# Shaping a nanobody against ribosomal protein bS16

The target is bS16, a protein of the bacterial small ribosomal subunit. The binding site lies mainly on its β-strands, with neighbouring loops and a helix at the edges.

Target sequence: MSVKIRLARRGKKNAPFYHIVVSDERQPRDSSFVELVGTYDVSSKEKRVVADKERIAYWLSKGAKPTETVSKLIKNI

Starting nanobody (VHH): QVQLQESGGGLVQAGGSLRLSCAASGNLSSIRSTGWYRQAPGKEREFVAGILYDGYTAYADSVKGRFTISRDNAKNTVYLQMNSLKPEDTAVYYCAVSKSLNPDREEAVDYWGQGTQVTVSS

Modelled complex:
């Protein structure tokens, strides 16, 4: 089973907001995900990332593959 | 550290509505999600609905379309509006808060309320 850590868009049209999710690559991109592990609020001045570091570390240890964008976001947490 | 006070339970006829409230007090700075769970006699406690700090909501399949979770940040209160109630909704409903981003993870709940009884008669 190949698991990815990716962004899922959630915000309004003028206020983009993302969830950082763990998903099974065999499932449709928008249908379901295994776990929510963070949020990324692009619309705030601070470009705020809220991340569950312990859950991200767990999934990385199980071989989950973050997308390039997610890799950059979690590098600084 | 965190106190939760549920209210709004009671006896209602099938097809009726109730609104549950969960007022939170204490140090809420690390709380990321609030949820409602329920436990019927002889059954395991199950997730009903949850709301994240950013406003996104999640629902158990059995209540989608009938229940709505919402939050009043000025009052630190989360509501569960329950419409089209069925006898199978009869349970003790518990408010739960968590530092986790996943309100449906019962094992991650940090604080529980005392529960409020909801009884739906046919």
């Amino acid at each position: 089973m190949s698991v990815k850590i990716r962004l899922a868009r959630r915000g309004k049209k003028n206020a983009p907001f993302y969830h950082i999710v763990v998903s099974d690559e065999r499932q449709p991109r928008d249908s379901s995900f295994v776990e929510l592990v963070g949020t990324y609020d692009v619309s705030s001045k601070e470009k705020r990332v809220v991340a569950d570091k312990e859950r991200i570390a767990y999934w990385l240890s199980k071989g989950a593959k973050p997308t390039e964008t997610v890799s950059k976001l979690i590098k600084n947490i | 550290q965190v106190q939760l006070q549920e209210s709004g339970g009671g006896l209602v006829q099938a097809g009726g509505s109730l609104r549950l409230s969960c007022a939170a007090s204490g140090n809420l700075s690390s709380i990321r999600s609030t949820g409602w769970y329920r436990q019927a006699p002889g059954k395991e406690r199950e997730f009903v609905a949850g709301i994240l700090y950013d406003g996104y909501t999640a629902y158990a399949d059995s209540v989608k379309g009938r229940f709505t979770i919402s939050r009043d940040n000025a009052k630190n209160t989360v509501y569960l509006q329950m419409n089209s109630l069925k006898p199978e909704d009869t349970a003790v409903y518990y408010c739960a808060v968590s530092k986790s981003l996943n309100p449906d993870r019962e094992e991650a709940v940090d604080y529980w309320g005392q529960g409020t009884q909801v009884t739906v008669s046919s």

Residues are numbered sequentially along each chain, without an antibody numbering scheme. The site's strands carry target F17, H19, V34 through T39, V50 and A51. Target F33, K47 and D52 lie in loops, and R55 in the helix.

All structures and binding effects described here are computed, not measured. Each candidate carries one binder mutation and is compared with the parent sequence, the best design up to that point.

## 1. Y53→I

Binder Y53, in CDR2, hydrogen-bonds to target T39 and rests against T39 and V50. Y53→I makes predicted binding weaker, and the parent sequence stays. The candidate cannot be placed reliably on the target. Isoleucine has neither the ring nor the hydroxyl, so it probably cannot reproduce tyrosine's mix of packing and polar contact.

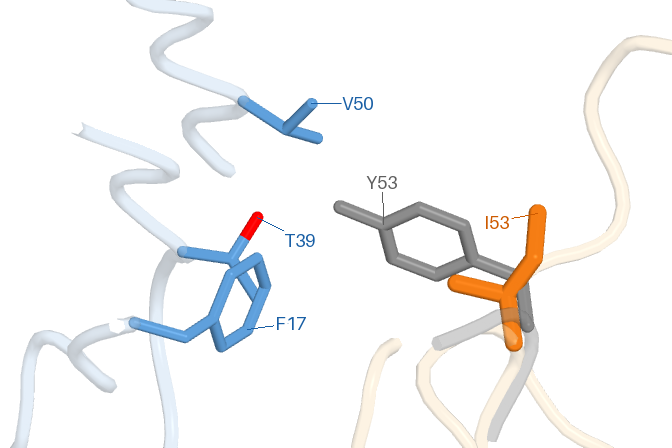
Y53→I near target F17, T39 and V50, with the old side chain in gray, the new one in orange and target residues in blue. These views use one predicted model apiece and draw its polar contacts as dashes; the description keeps to bonds found in a majority of the models.

## 2. Y56→I

Binder Y56, also in CDR2, lies against target H19. After Y56→I, the binder is predicted to bind more loosely, so tyrosine remains. No dependable pose emerges. A short, branched side chain may be a poor substitute for a flat ring beside histidine.

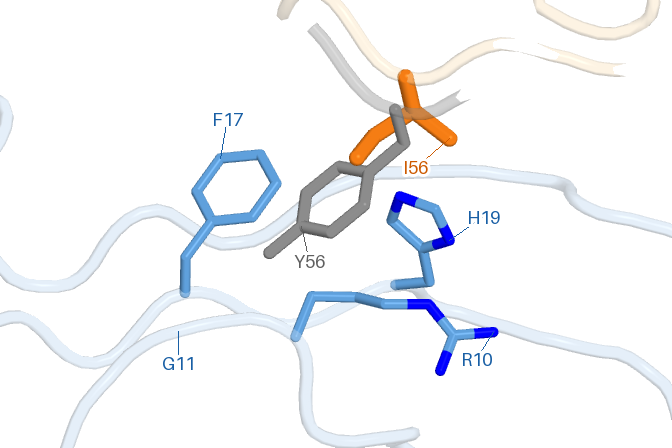
Y56→I beside target R10, G11, F17 and H19.

## 3. R105→Y

Binder R105, in CDR3, sits near the like charge of target R55. Here R105→Y is examined. Modelled binding is diminished, and the mutation is dropped. The candidate's placement is uncertain. Removing a possible repulsion is not enough, perhaps because arginine also suits the nearby acidic target E35.

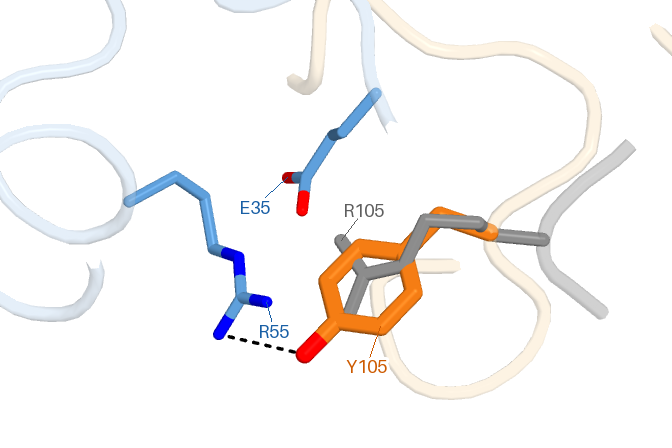
R105→Y with target E35 and R55.

## 4. L101→F

Binder L101, in CDR3, covers target L36, V37 and G38. With L101→F in place, the binder is expected to bind better, and this candidate becomes the parent sequence. Phenylalanine keeps those contacts and extends to target T39, V50, A51 and D52. Glycine has no side chain, so G38 likely leaves room for a broad ring to settle against the strand.

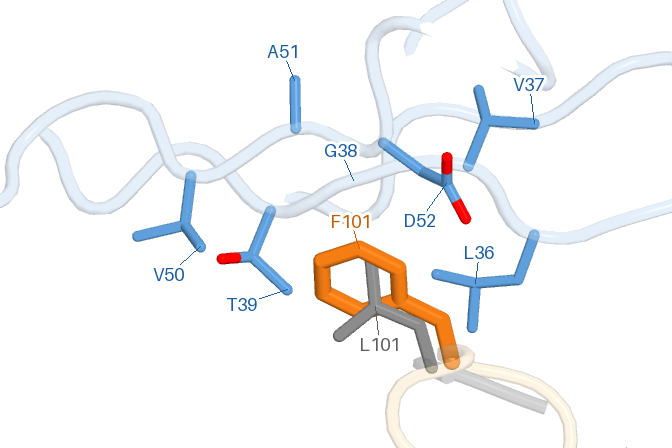
L101→F among target L36 through T39, V50, A51 and D52.

## 5. Y56→Q

In the new parent sequence, binder Y56 touches target R10 and H19. Y56→Q makes computed binding weaker and is not kept. The model finds no convincing arrangement for the complex. Glutamine can form hydrogen bonds, but that apparently does not replace the aromatic face.

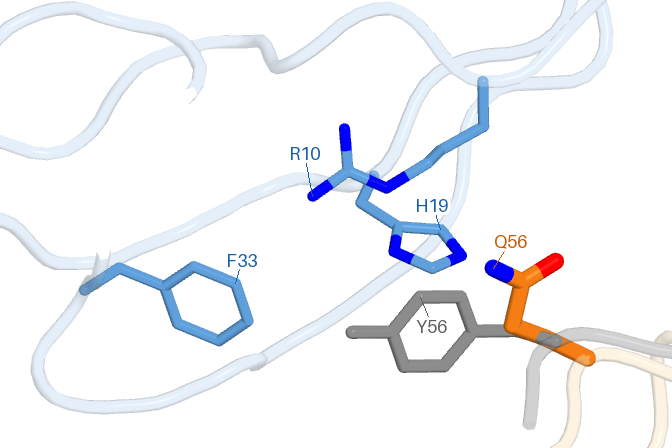
Y56→Q near target R10, H19 and F33.

## 6. R32→W

Binder R32, in CDR1, only grazes target V50 and A51. After R32→W, the binder is predicted to bind tighter, and the mutation is carried forward.

Tryptophan settles against V50, a nonpolar surface that plausibly suits an indole better than a charged group. Elsewhere, binder Y56 gains contact with target L36, while binder R105 hydrogen-bonds to the backbone of target V34 and is no longer close to R55. These shifts may share in the gain.

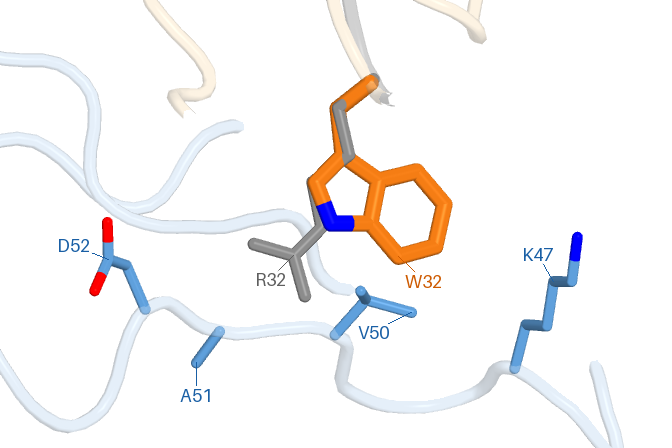
R32→W beside target K47, V50, A51 and D52.

## 7. Y56→W

Binder Y56 now contacts target H19 and L36. Mutating it to tryptophan diminishes predicted binding, so the parent sequence stands. W56 touches target R10, H19 and F33 but gives up L36, and binder R105 gains contact with target E35. Aromatic character alone seems insufficient here, and tyrosine's size and shape may fit best.

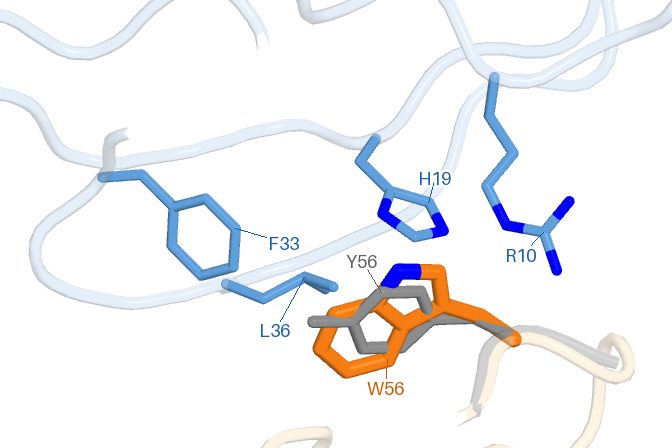
Y56→W with target R10, H19, F33 and L36.

## 8. F101→M

Binder F101 spans target L36 through T39 and V50 through D52. With F101→M, the binder is expected to bind less well, and phenylalanine is retained. Methionine reaches only L36, G38 and V50. Like the original leucine, it is hydrophobic but appears to cover less of the patch than a ring does.

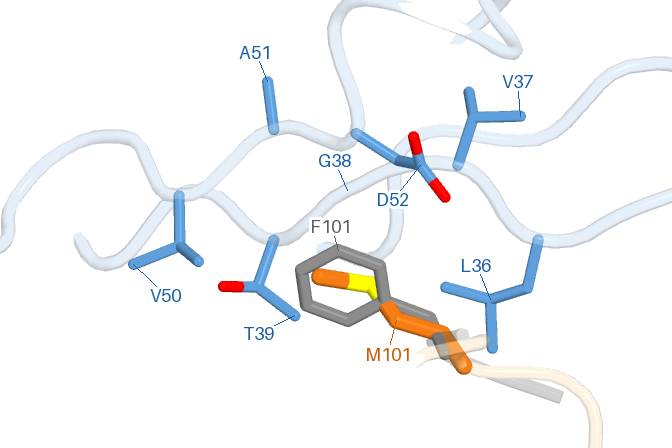
F101→M against target L36 through T39, V50, A51 and D52.

## 9. Y53→W

In this parent sequence, binder Y53 both touches and hydrogen-bonds to target T39. Y53→W makes predicted binding much weaker and is discarded. The complex has no trustworthy pose. Tryptophan is aromatic, but it is bulkier and carries its hydrogen-bond donor elsewhere, which may spoil the fit to T39.

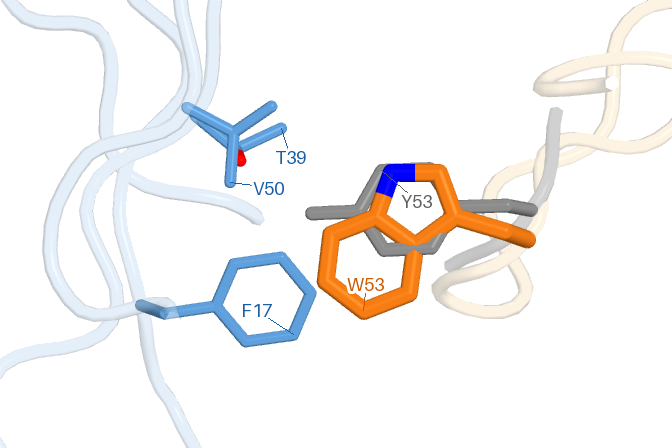
Y53→W near target F17, T39 and V50.

## 10. S100→K

Binder S100, in CDR3, makes no persistent contact with the target. After S100→K, the binder is predicted to bind far more loosely, so serine stays. The candidate cannot be positioned with confidence, and the contacts do not explain the loss. Although target D52 is nearby, the added positive charge brings no evident benefit.

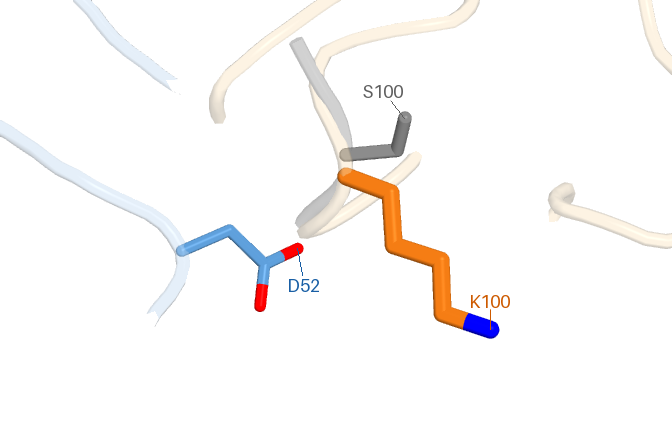
S100→K near target D52, with the variant laid onto the earlier design's pose.

## 11. N102→M

Binder N102, in CDR3, touches target L36 and hydrogen-bonds to its backbone. Here N102→M is examined. Computed binding is enhanced, giving a new parent sequence. Methionine loses the hydrogen bond but lies along target F33, E35 and L36. Wider, largely nonpolar contact from its flexible side chain probably outweighs that loss.

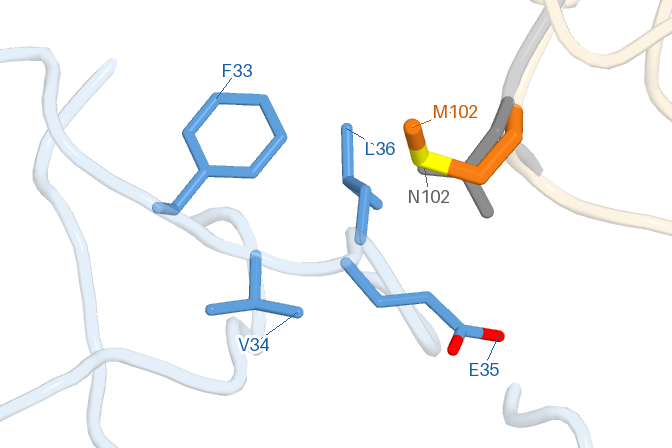
N102→M alongside target F33, V34, E35 and L36.

## 12. Y53→R

Binder Y53 still rests against target T39 and hydrogen-bonds to it. With Y53→R in place, the binder is expected to bind far worse, and the mutation is rejected. No reliable binding geometry is found. Arginine offers reach and hydrogen-bond donors, but a flexible, charged chain is probably a poor stand-in for a rigid phenol.

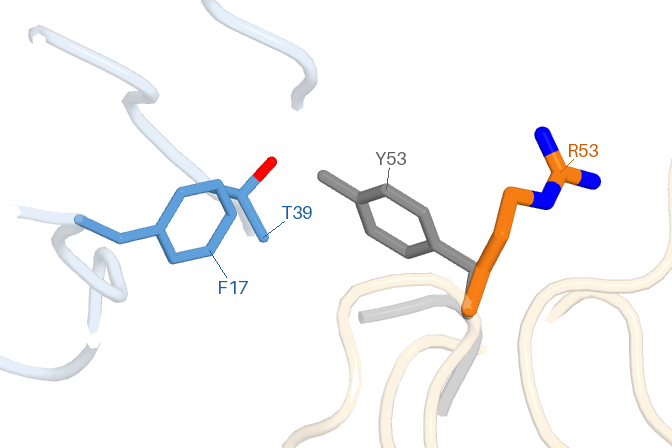
Y53→R beside target F17 and T39.

## 13. Y53→N

The same binder tyrosine, with its contact and hydrogen bond to target T39, is changed to asparagine. Y53→N makes modelled binding much weaker, leaving the parent sequence unchanged. The pose is again uncertain. Asparagine is polar, but likely too short to span the distance that tyrosine covers.

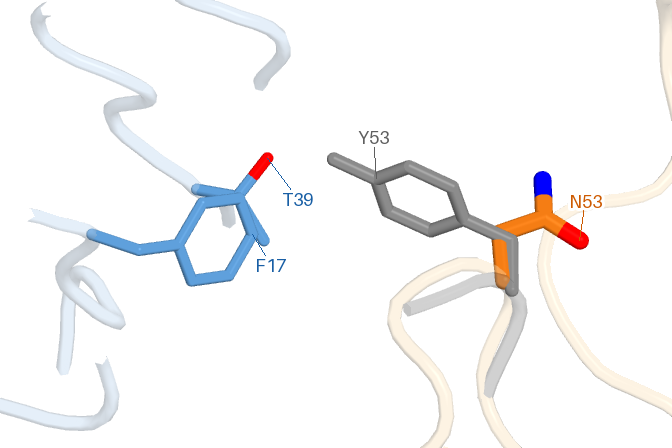
Y53→N near target F17 and T39, with the variant laid onto the earlier design's pose.

## 14. S33→T

Binder S33, in CDR1, has no lasting contact with the target. After S33→T, the binder is predicted to bind tighter, and the candidate becomes the parent sequence. Threonine makes no lasting contact either, but binder Y53 regains its contact with target V50. The effect is presumably indirect, with the β-branched side chain perhaps steadying the neighbouring loops.

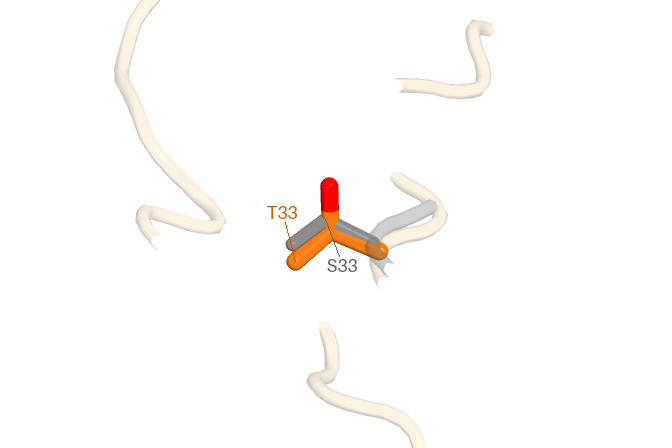
S33→T, with no target residue close enough to be drawn.

## 15. F101→S

Binder F101 continues to cover target L36 through T39 and V50 through D52. Replacing it with serine sharply diminishes predicted binding, so phenylalanine stays. The model cannot settle on a pose. A small polar side chain would leave most of this patch uncovered, consistent with the ring acting as an anchor.

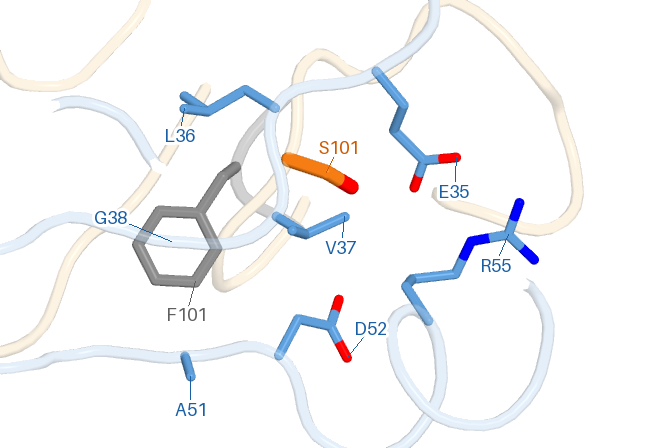
F101→S with target E35 through G38, A51, D52 and R55.

## 16. Y53→L

Binder Y53 hydrogen-bonds to target T39 and touches both T39 and V50. With Y53→L, the binder is expected to bind far worse, and tyrosine is kept. Leucine holds no consistent target contact. Binder W32 picks up target T39, but binder L52 loses target L36, suggesting that the tyrosine also helps seat the rest of CDR2.

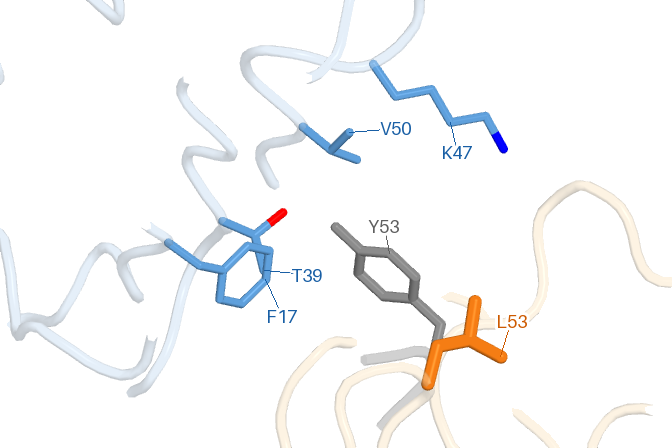
Y53→L near target F17, T39, K47 and V50.

## 17. S100→G

Binder S100 now just brushes target D52. S100→G makes predicted binding much weaker and is not adopted. The candidate lacks a dependable pose, and so slight a contact hardly explains the loss. Since lysine also fares badly, serine may help hold the CDR3 shape that presents binder F101.

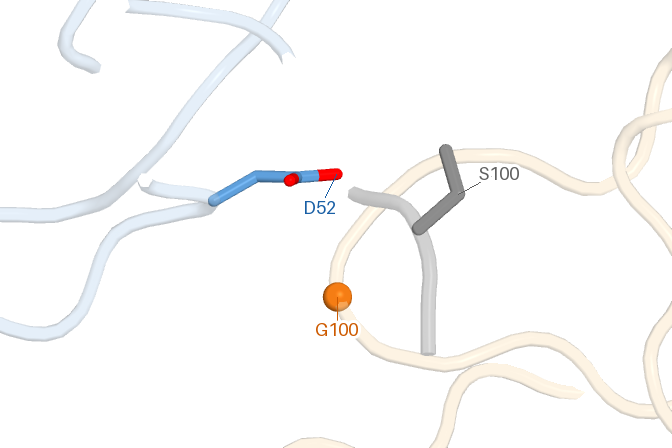
S100→G near target D52, with the variant laid onto the earlier design's pose.

## The best design and what the target favors

The best design is the candidate from step 14, which carries R32→W/S33→T/L101→F/N102→M. Its interface is modelled with confidence, and it is predicted to bind far better than the starting nanobody.

Final sequence: QVQLQESGGGLVQAGGSLRLSCAASGNLSSIWTTGWYRQAPGKEREFVAGILYDGYTAYADSVKGRFTISRDNAKNTVYLQMNSLKPEDTAVYYCAVSKSFMPDREEAVDYWGQGTQVTVSS

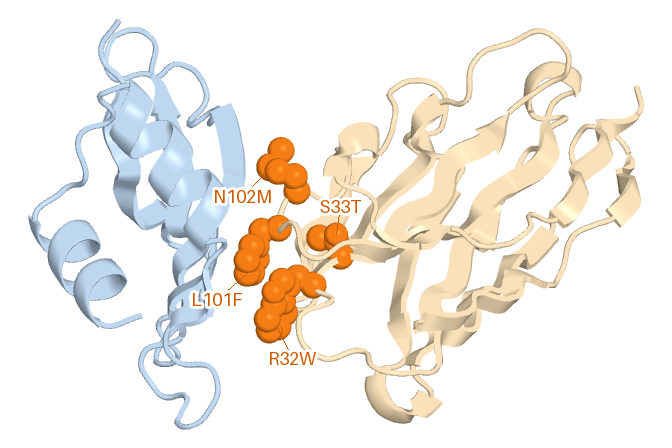
The final complex, with the target in pale blue, the binder in pale orange and side chains that differ from the start as orange spheres.

The predictions favor broad, mostly nonpolar coverage of the target's strands. Binder position 101 does best with phenylalanine, which reaches from target L36 through T39 to V50 through D52. Methionine at binder 102 extends that coverage to target F33 and E35, and tryptophan at binder 32 lies against target V50.

In CDR2, the predictions favor tyrosine at binder 53, hydrogen-bonded to target T39 and touching V50, and at binder 56, against target H19, F33 and L36. Binder L52 contacts target L36, while binder D54 touches target F17 and hydrogen-bonds to H19, though neither position is varied. Binder R105 forms a salt bridge with target E35 in the final model, which may offset its renewed closeness to target R55.

At the margins, the predictions favor threonine at binder 33 and serine at binder 100, probably for loop shape. They argue against replacing either CDR2 tyrosine, even with tryptophan, against smaller or non-aromatic side chains at 101, against lysine or glycine at 100, and against trading R105 for tyrosine to remove a like-charge pair.